The target is the SprT-like domain-containing protein from Porphyromonas.

Target sequence: MIITTDILAERFEEYNKLYFDDELPTPDFFLLKSYSKLGMFRFIEIPSRRKIKYVKILISCYYDWTEEQLRSVLVHEMIHYYVERNYFHNGQPQHGELFTNKMNELNEKYDLNITVVTDIDKFKVAKGSPILPRIAAFFTTLRY

Starting nanobody, numbered sequentially along the chain: EVQLVESGGGLVQAGGSLRLSCVASGIDIEDHVLAWYRQPPGNERDWVATIGNTIKLYADSVKGRFTVSRDNAKNTLYLQMNSLEPEDTATYYCWDYDAKIWGQGTLVTVSS

Co-folded model of the target and the binder:
């Protein structure tokens, strides 16, 4: 599947209802031009309100995702969203205990295949993507 | 070297229009969250508008009069200002939330 931001918004709404009790506010969606970064979650903190704003989710458009692969990558970023929204200023590493506990809960309850590590060779490159060396792929969460 | 450069400021009569531009260099802003701020004479910088990909947000004081937009191919952020009022007089700055940089500013003066 060649993703668009509309596809990301549609799948986010579906997965939010299925896995997150429809509690996650809709973020801004971007296509990420990267082979090494599969997905990214970014946000701005509002310390005075202990909240986050300008939340964005980015998914790589350099891969031709299967439905299962897209679900895995998008839900991975939604777990970051869940953690940062519910546990403001939590001090956790990106894939620390809060992330891992939520990931394991979802994987067990819904028979999902959410991971923190992946094999780059399992992904099909999208047509029109740049010819560049692909060494590794990873997930990242960036804040200020 | 990463830079934001504003342009399009000037003197305009009340009720007039201006379009501000902010050209980014040294970075690609396509997946960035960008904003316009303004600093009235003798005052602090106030938020004006923010643009992501699909989200545009405006301060209450400018809603319906100002439109933020972007042209990713030109690596440029815009602010279309219509129905200008003397209270809109300020130095206007662009801000990149992702790169954490300010532009140098462009002065807008609205005369009655």
């Amino acid at each position: 599947m060649i993703i668009t931001t509309d596809i990301l918004a549609e799948r986010f709404e579906e997965y939010n209802k299925l896995y997150f009790d429809d509690e996650l506010p809709t973020p801004d969606f971007f296509l990420l031009k990267s082979y090494s970064k599969l997905g990214m979650f970014r946000f701005i903190e509002i310390p005075s309100r202990r909240k986050i704003k300008y939340v964005k989710i980015l998914i790589s458009c350099y891969y031709d995702w299967t439905e299962e692969q897209l679900r895995s990558v998008l839900v991975h970023e939604m777990i970051h969203y869940y953690v940062e929204r519910n546990y403001f200023h939590n001090g956790q590493p990106q894939h620390g205990e809060l992330f891992t506990n939520k990931m394991n809960e979802l994987n067990e309850k819904y028979d999902l295949n959410i991971t923190v590590v992946t094999d780059i060779d399992k992904f099909k490159v999208a047509k029109g993507s740049p010819i560049l060396p692909r060494i590794a792929a990873f997930f990242t969460t960036l804040r200020y | 070297e990463v830079q934001l450069v504003e342009s399009g400021g000037g003197l305009v009569q009340a009720g007039g229009s201006l379009r501000l531009s902010c050209v980014a260099s040294g970075i690609d802003i396509e997946d960035h969250v960008l904003a316009w701020y303004r600093q009235p004479p003798g005052n602090e910088r106030d938020w004006v508008a923010t643009i992501g990909n699909t989200i545009k947000l405006y301060a209450d004081s400018v809603k319906g009069r100002f439109t933020v937009s972007r042209d990713n191919a030109k690596n440029t952020l815009y602010l279309q200002m219509n129905s200008l009022e003397p209270e809109d007089t300020a130095t206007y700055y662009c801000w990149d939330y992702d790169a954490k940089i300010w532009g140098q500013g462009t002065l807008v003066t609205v005369s009655s």

Every structure and binding effect described here is a computational prediction, not a measurement.

## Design 1: positions 55 and 98

The starting nanobody, our initial reference, receives two mutations: I to V at position 55 and D to N at position 98. I55, in CDR2, rests against the target's D28, while D98, in CDR3, forms salt bridges with the target's R42 and K56.

The pair is expected to reduce affinity sharply, and no reliable binding pose emerges. Losing the negative charge is a plausible cause, but the shorter side chain at 55 could also contribute.

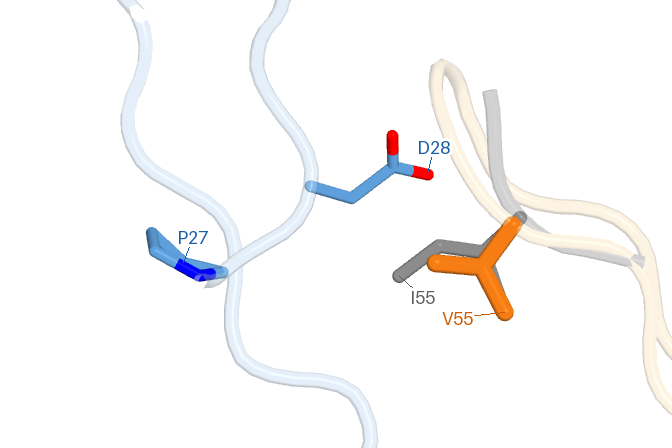
I to V at position 55 beside target P27 and D28, overlaid on the reference pose, with the old side chain gray, the new one orange and target residues blue. In every panel, a dashed line is a polar contact in that particular model; the description keeps to bonds found in a majority of the models.

## Design 2: positions 53 and 100

Next come N to D at position 53 and K to H at position 100. N53, in CDR2, touches the target's F30 and hydrogen bonds to its D28 through the main chain and to its F29 backbone through the side chain. K100, in CDR3, lies against target Y144 and bonds to its backbone.

The calculation strongly disfavors this design and cannot place it with confidence. Aspartate lacks asparagine's donor group and brings negative charge near target D28, while histidine has less reach than lysine. Either could matter.

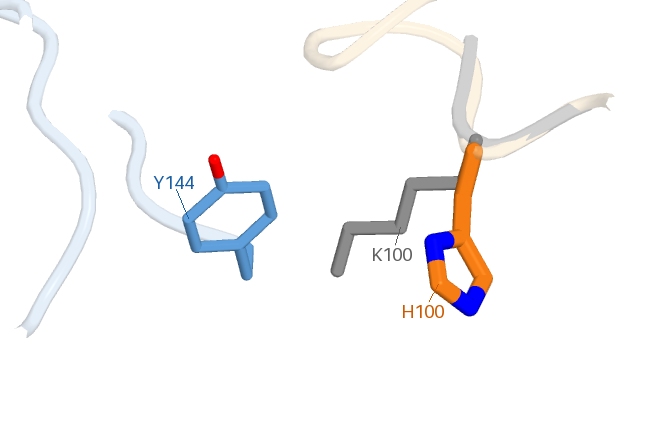
K to H at position 100 near target Y144, overlaid on the reference pose.

## Design 3: positions 53, 55, 97 and 98

This design combines N to M at position 53, I to W at position 55, Y to F at position 97 and D to N at position 98. In the reference, N53 and I55 meet the target around D28, and D98 pairs with its R42 and K56. Y97, in CDR3, contacts the target's I44, Y54 and Y144.

A large loss of affinity is predicted, with no dependable pose. Polar groups change in both loops at once, so no single mutation can be blamed.

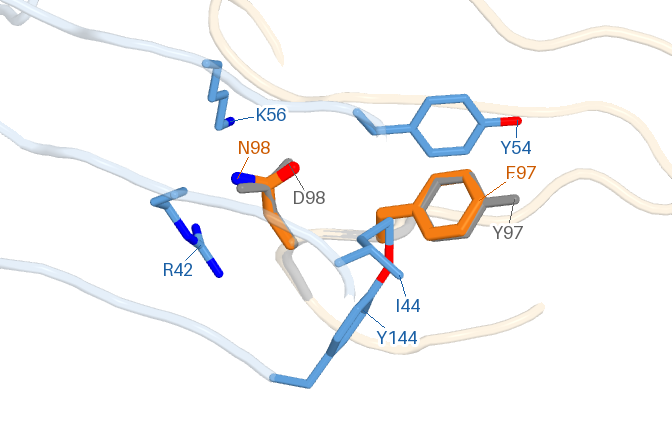
Y to F at position 97 and D to N at position 98, overlaid on the reference pose with target R42, I44, Y54, K56 and Y144.

## Design 4: position 53

The only mutation is N to L at position 53, replacing the amide that bonds to the target's F29 backbone.

It is strongly disfavored by the calculation, which leaves the binding mode unresolved. Leucine is close to asparagine in size, but its side chain cannot hydrogen bond. This suggests that the polar link matters more than any extra hydrophobic contact with target F30.

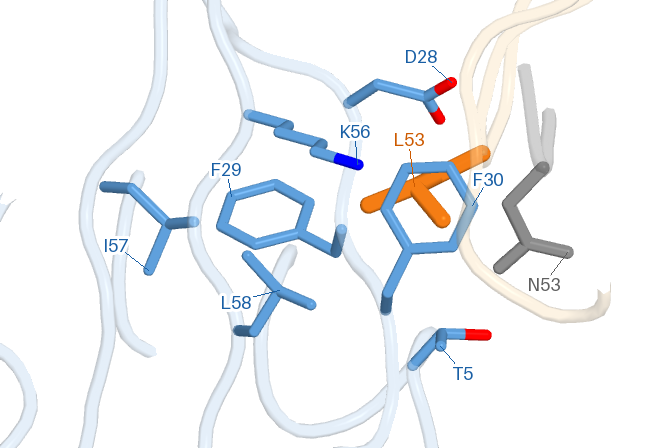
N to L at position 53, overlaid on the reference pose near target D28, F29 and F30.

## Design 5: positions 32 and 54

Here the mutations are H to N at position 32 and T to S at position 54. H32, in CDR1, only grazes the target's F30 and K56. T54, in CDR2, hydrogen bonds to target D28 through both backbone and side chain.

Affinity is expected to fall steeply, and the pose becomes uncertain. The contacts do not readily explain this, since serine keeps the hydroxyl and H32 contributes little directly. One or both residues may help shape their loops.

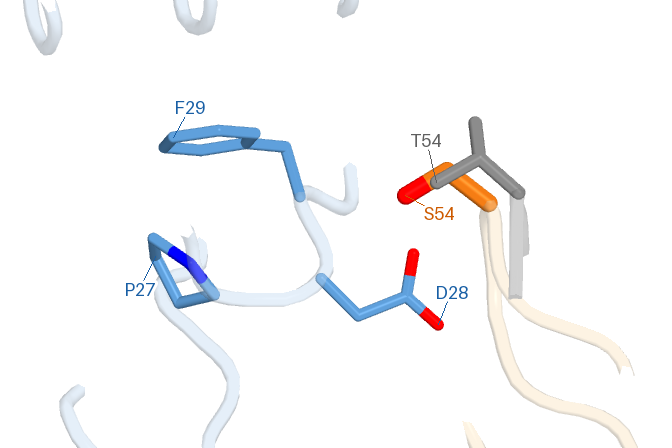
T to S at position 54, overlaid on the reference pose beside target P27, D28 and F29.

## Design 6: position 98

D to E at position 98 lengthens the acidic side chain that pairs with the target's R42 and K56.

The calculation disfavors it, though less heavily than the preceding designs, and gives no trustworthy pose. Since the charge is preserved, the likely problem is geometry: an extra methylene may carry the carboxylate past the spot where it meets both partners.

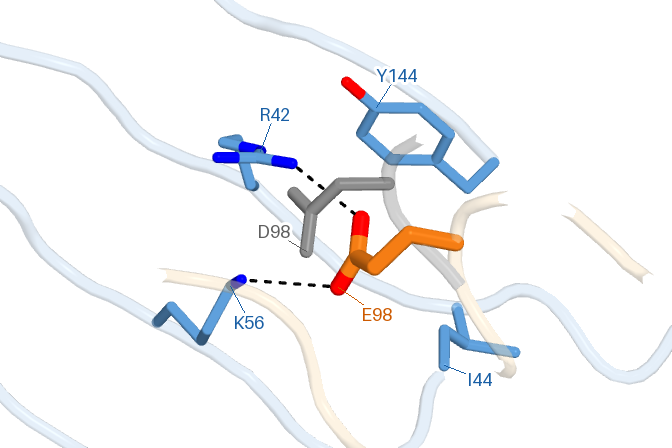
D to E at position 98 with target R42, I44, K56 and Y144.

## Design 7: positions 32 and 33

Two CDR1 neighbors change, H to V at position 32 and V to Y at position 33. H32 sits at the edge of contact with the target's F30 and K56, and V33 nestles against its Y54 and K56.

Together they are expected to reduce affinity greatly, and no convincing complex forms in the model. Tyrosine may be too bulky for valine's space, although losing the histidine could also be responsible.

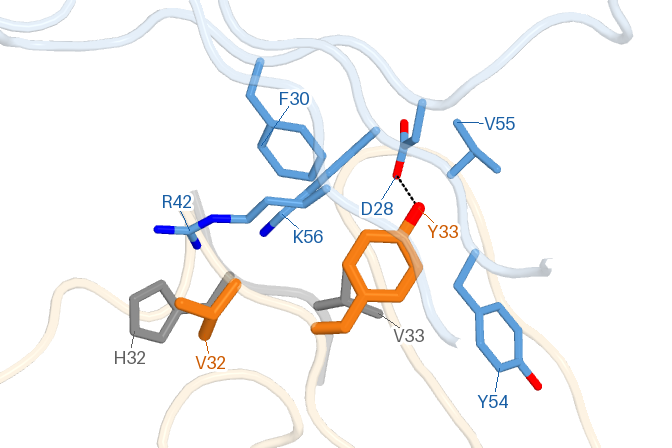
V to Y at position 33 and H to V at position 32 near target F30, R42, Y54 and K56.

## Design 8: positions 30, 31, 55 and 98

The mutations are E to R at position 30, D to F at position 31, I to Y at position 55 and D to W at position 98. In CDR1, E30 forms a salt bridge with the target's K33, and D31 touches its F30 and L58 while making a backbone hydrogen bond to its K56. I55 contacts target D28, and D98 pairs with target R42 and K56.

The calculation comes down heavily against this set and finds no secure pose. Stripping acidic groups from a surface that faces lysines and an arginine probably hurts, as may the added bulk.

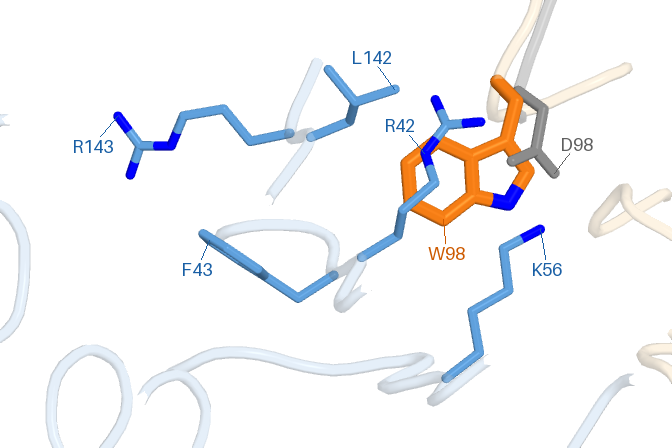
D to W at position 98, overlaid on the reference pose near target R42, F43 and K56.

## Design 9: position 53

N to Y at position 53 puts an aromatic ring where asparagine touches the target's F30 and bonds to its F29 backbone.

Predicted affinity drops substantially, and the nanobody's placement is unclear. Tyrosine can hydrogen bond, but its hydroxyl probably sits too far out to stand in for the short amide.

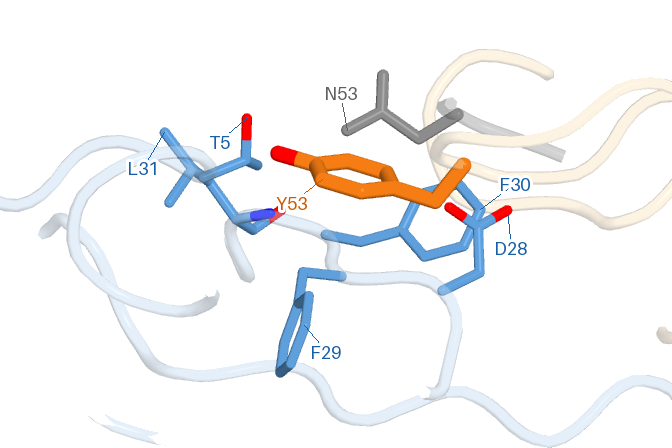
N to Y at position 53, overlaid on the reference pose near target T5 and D28 through L31.

## Design 10: position 53

N to M at position 53, part of design 3, now appears alone. It replaces the asparagine that meets the target's D28, F29 and F30.

This too is strongly disfavored by the calculation, with no settled pose. Even a flexible hydrophobic chain apparently cannot compensate for the amide's bond to the target backbone.

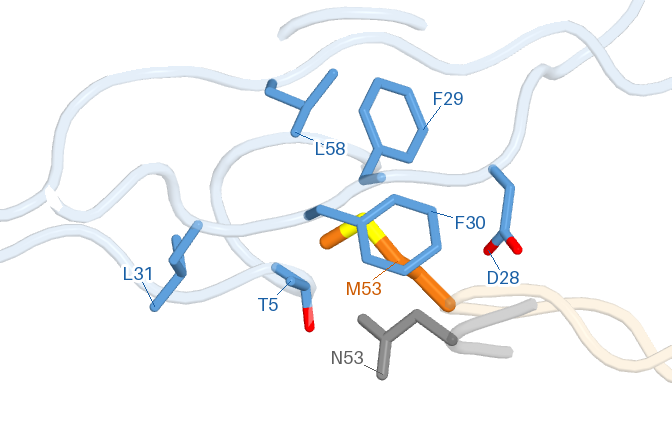
N to M at position 53, overlaid on the reference pose near target D28, F29, F30 and L58.

## Design 11: position 98

D to N at position 98 is also tried by itself, swapping the salt-bridge partner of target R42 and K56 for a neutral residue of similar shape.

The mutation is expected to reduce affinity severely and yields no credible pose. It could by itself account for designs 1 and 3. Alongside the milder penalty for glutamate, it suggests that charge matters most here, with length also important.

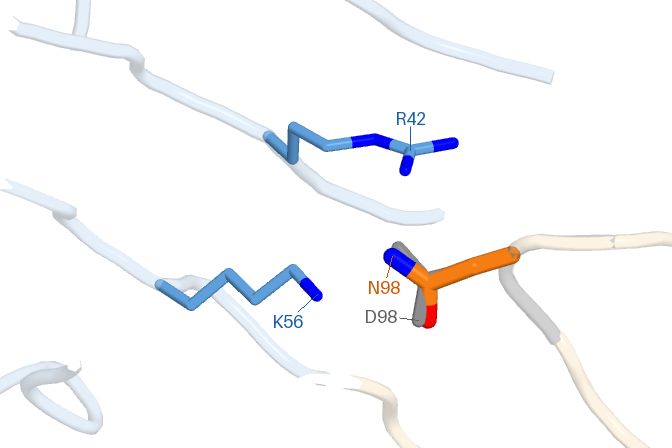
D to N at position 98, overlaid on the reference pose with target R42 and K56.

## Design 12: position 97

Y to N at position 97 removes the ring that lies against the target's I44, Y54 and Y144.

The calculation favors this design, and it becomes the reference. N97 retains only the Y144 contact, and the interface shifts around it. The binder's V33 now reaches target Y144, and I55 gains contact with target P27 and a backbone hydrogen bond to D28. Meanwhile, the binder's T50 lets go of target Y54, and D98 no longer presses against target R42. The smaller residue may let CDR2 settle closer to the target.

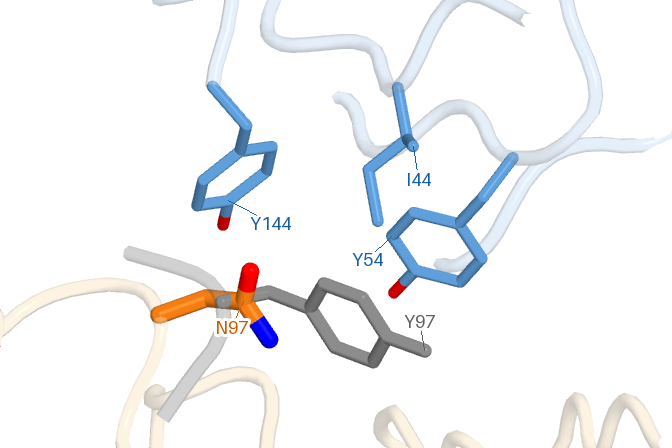
Y to N at position 97 with target I44, Y54 and Y144.

## Design 13: positions 32, 53, 57 and 97

The new reference receives H to F at position 32, N to S at position 53, L to F at position 57 and N to F at position 97. H32 skims the target's F30 and K56, and N53 bonds to its D28 and F29. L57, in CDR2, leans on target K53 and Y54, and N97 touches target Y144.

A major reduction in affinity is expected, and the pose is unreliable. Given the earlier results, losing N53 is a reasonable suspect, but the new rings could also crowd the interface.

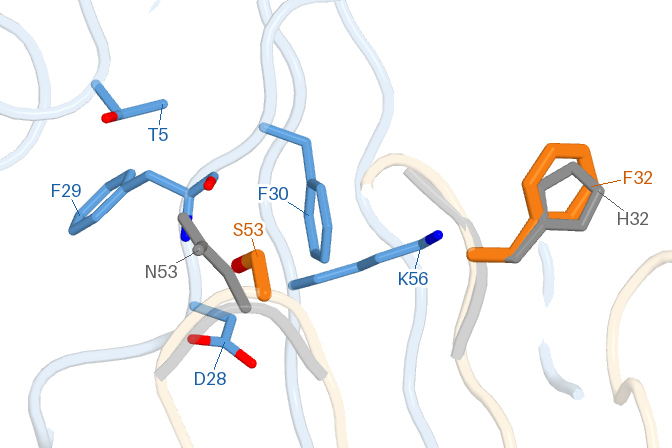
N to S at position 53 and H to F at position 32, overlaid on the reference pose near target D28, F29, F30 and K56.

## Design 14: positions 30 and 31

This design makes E to D at position 30 and D to Q at position 31. In the current reference, E30 only brushes the target's F30 and K33, while D31 contacts its F30 and bonds through the backbone to its K56.

The pair is expected to enhance affinity and is carried forward in a new reference. D30 has no persistent partner, and Q31 keeps only the F30 contact, so local interactions do not explain the gain.

Elsewhere, the binder's V33 picks up target I44, and framework residue W47 meets target I46 and I52. Contacts from V33 and N97 to target Y144, and from L57 to target K53, disappear. The new hydrophobic packing may be the benefit, though neither mutation can be credited separately.

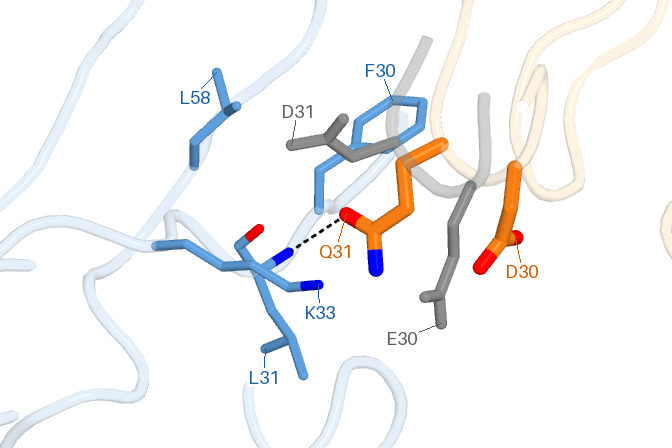
D to Q at position 31 and E to D at position 30 with target F30, L31, K33 and L58.

## Design 15: positions 53 and 57

N to K at position 53 is paired with L to E at position 57. N53 still bonds to the target's D28 and F29, and L57 sits against its Y54.

The calculation disfavors the pair by a wide margin, without a well-defined pose. Lysine might seem a good match for nearby target D28, but it is probably too long to reproduce asparagine's bond to F29. Glutamate also puts charge at a hydrophobic contact.

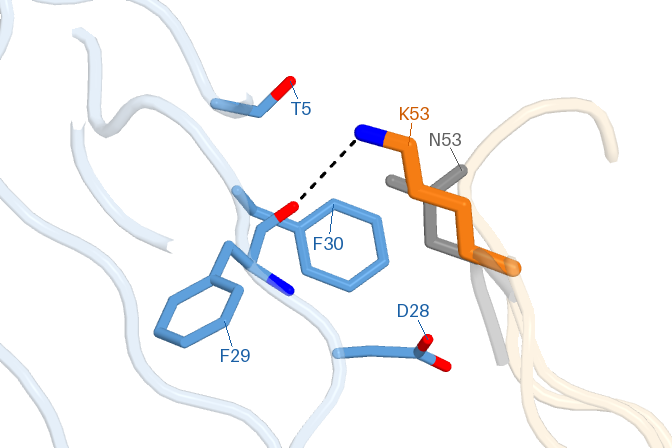
N to K at position 53 with target T5, D28, F29 and F30.

## Design 16: positions 28, 31, 55 and 97

The mutations are D to S at position 28, Q to D at position 31, I to R at position 55 and N to Y at position 97. The binder's own D28, in CDR1, has no lasting target contact. Q31 touches target F30, and N97 now touches target I44. I55 lies against target P27, D28 and Y54, with a backbone hydrogen bond to D28.

Favored by the calculation, this design becomes the reference. S28 also has no regular partner, D31 recovers target L58 and its backbone bond to K56, and Y97 rests on I44. R55 keeps isoleucine's interactions with target D28 and Y54 but not P27. The binder's D30 and D98 gain salt bridges with target K33 and R42, respectively, while T50 reaches target I46 and L57 leaves target Y54.

Arginine may suit the acidic surroundings of target D28, although no salt bridge appears and its effect is not isolated. Positions 31 and 97 are back to their starting residues, so the earlier gains need not mean that glutamine and asparagine are preferred in every context.

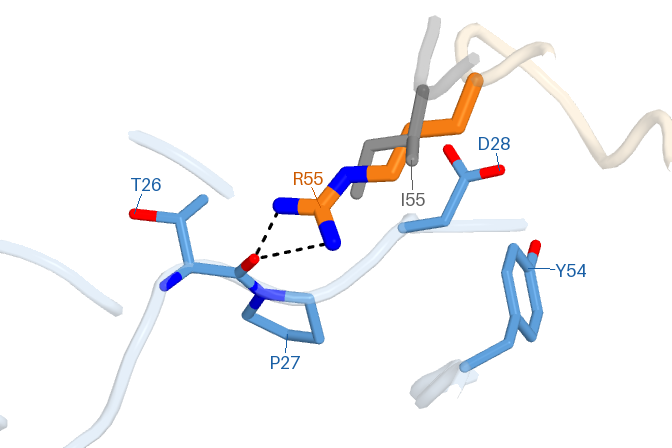
I to R at position 55 with target T26, P27, D28 and Y54.

## Design 17: position 54

T to N at position 54 replaces the threonine whose backbone and side chain both hydrogen bond to the target's D28.

This is expected to reduce affinity considerably. N54 keeps the backbone bond but loses the side-chain one, and the binder's framework Y37 loses contact with target P47. Threonine's hydroxyl seems well positioned for D28. Its branched shape may matter too, which would fit the serine result in design 5.

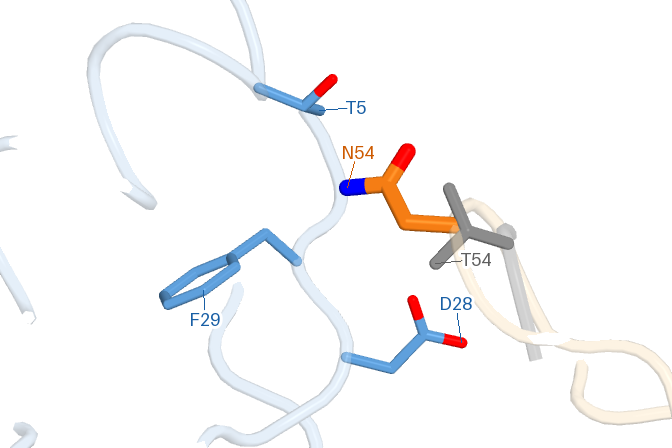
T to N at position 54 with target T5, D28 and F29.

## Design 18: positions 31, 50, 54 and 97

This design has D to V at position 31, T to K at position 50, T to D at position 54 and Y to F at position 97. D31 meets the target's F30, L58 and K56, and T50, in CDR2, touches its I46. T54 bonds to target D28, and Y97 contacts target I44.

The combination is heavily disfavored by the calculation, and its pose cannot be trusted. Aspartate at 54 may repel target D28, and lysine at 50 may fit poorly beside an isoleucine, but their effects cannot be separated from the rest.

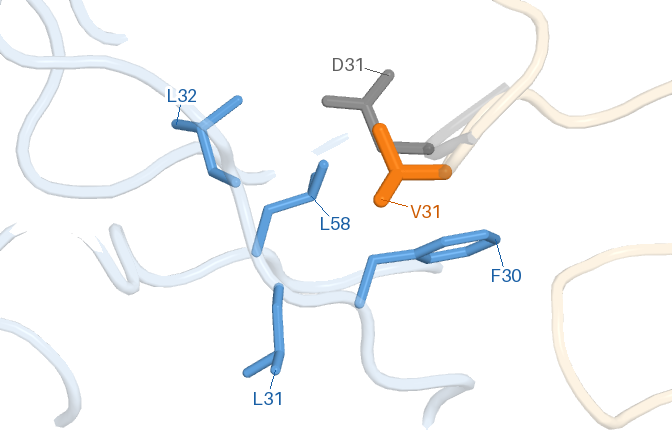
D to V at position 31, overlaid on the reference pose near target F30, L31, L32 and L58.

## What the predictions favor

Design 16 is the best overall, with a confidently modelled interface and a large expected gain in affinity over the start. Its net mutations are D to S at position 28, E to D at position 30 and I to R at position 55.

Final sequence: EVQLVESGGGLVQAGGSLRLSCVASGISIDDHVLAWYRQPPGNERDWVATIGNTRKLYADSVKGRFTVSRDNAKNTLYLQMNSLEPEDTATYYCWDYDAKIWGQGTLVTVSS

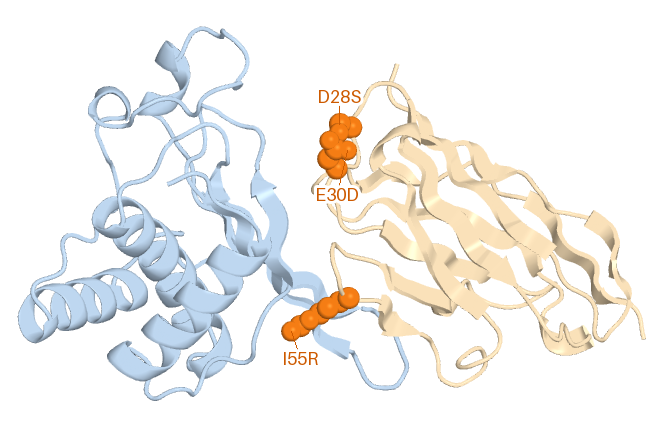
The final complex, with the target pale blue, the binder pale orange and side chains that differ from the start as orange spheres.

The predictions most clearly favor short, precisely placed polar side chains. Keep the binder's N53 for the target's F29 backbone, T54 for its D28, and D98 for its R42 and K56. The binder's acidic D30 complements target K33, and D31 fits against target F30 and L58.

Around these anchors, the favored designs add hydrophobic contact. The binder's V33 and Y97 cover target I44, with V33 also meeting Y54 and K56. W47 and T50 meet target I46, W47 extends to I52, and Y37 touches P47. Positions 31, 55 and 97 allow some variation, depending on the surrounding sequence.

The calculations argue against hydrophobic or bulky residues at 53, asparagine at 54, and neutralizing or lengthening the aspartate at 98. Changes at 32 also call for caution, although they were only tested alongside other mutations.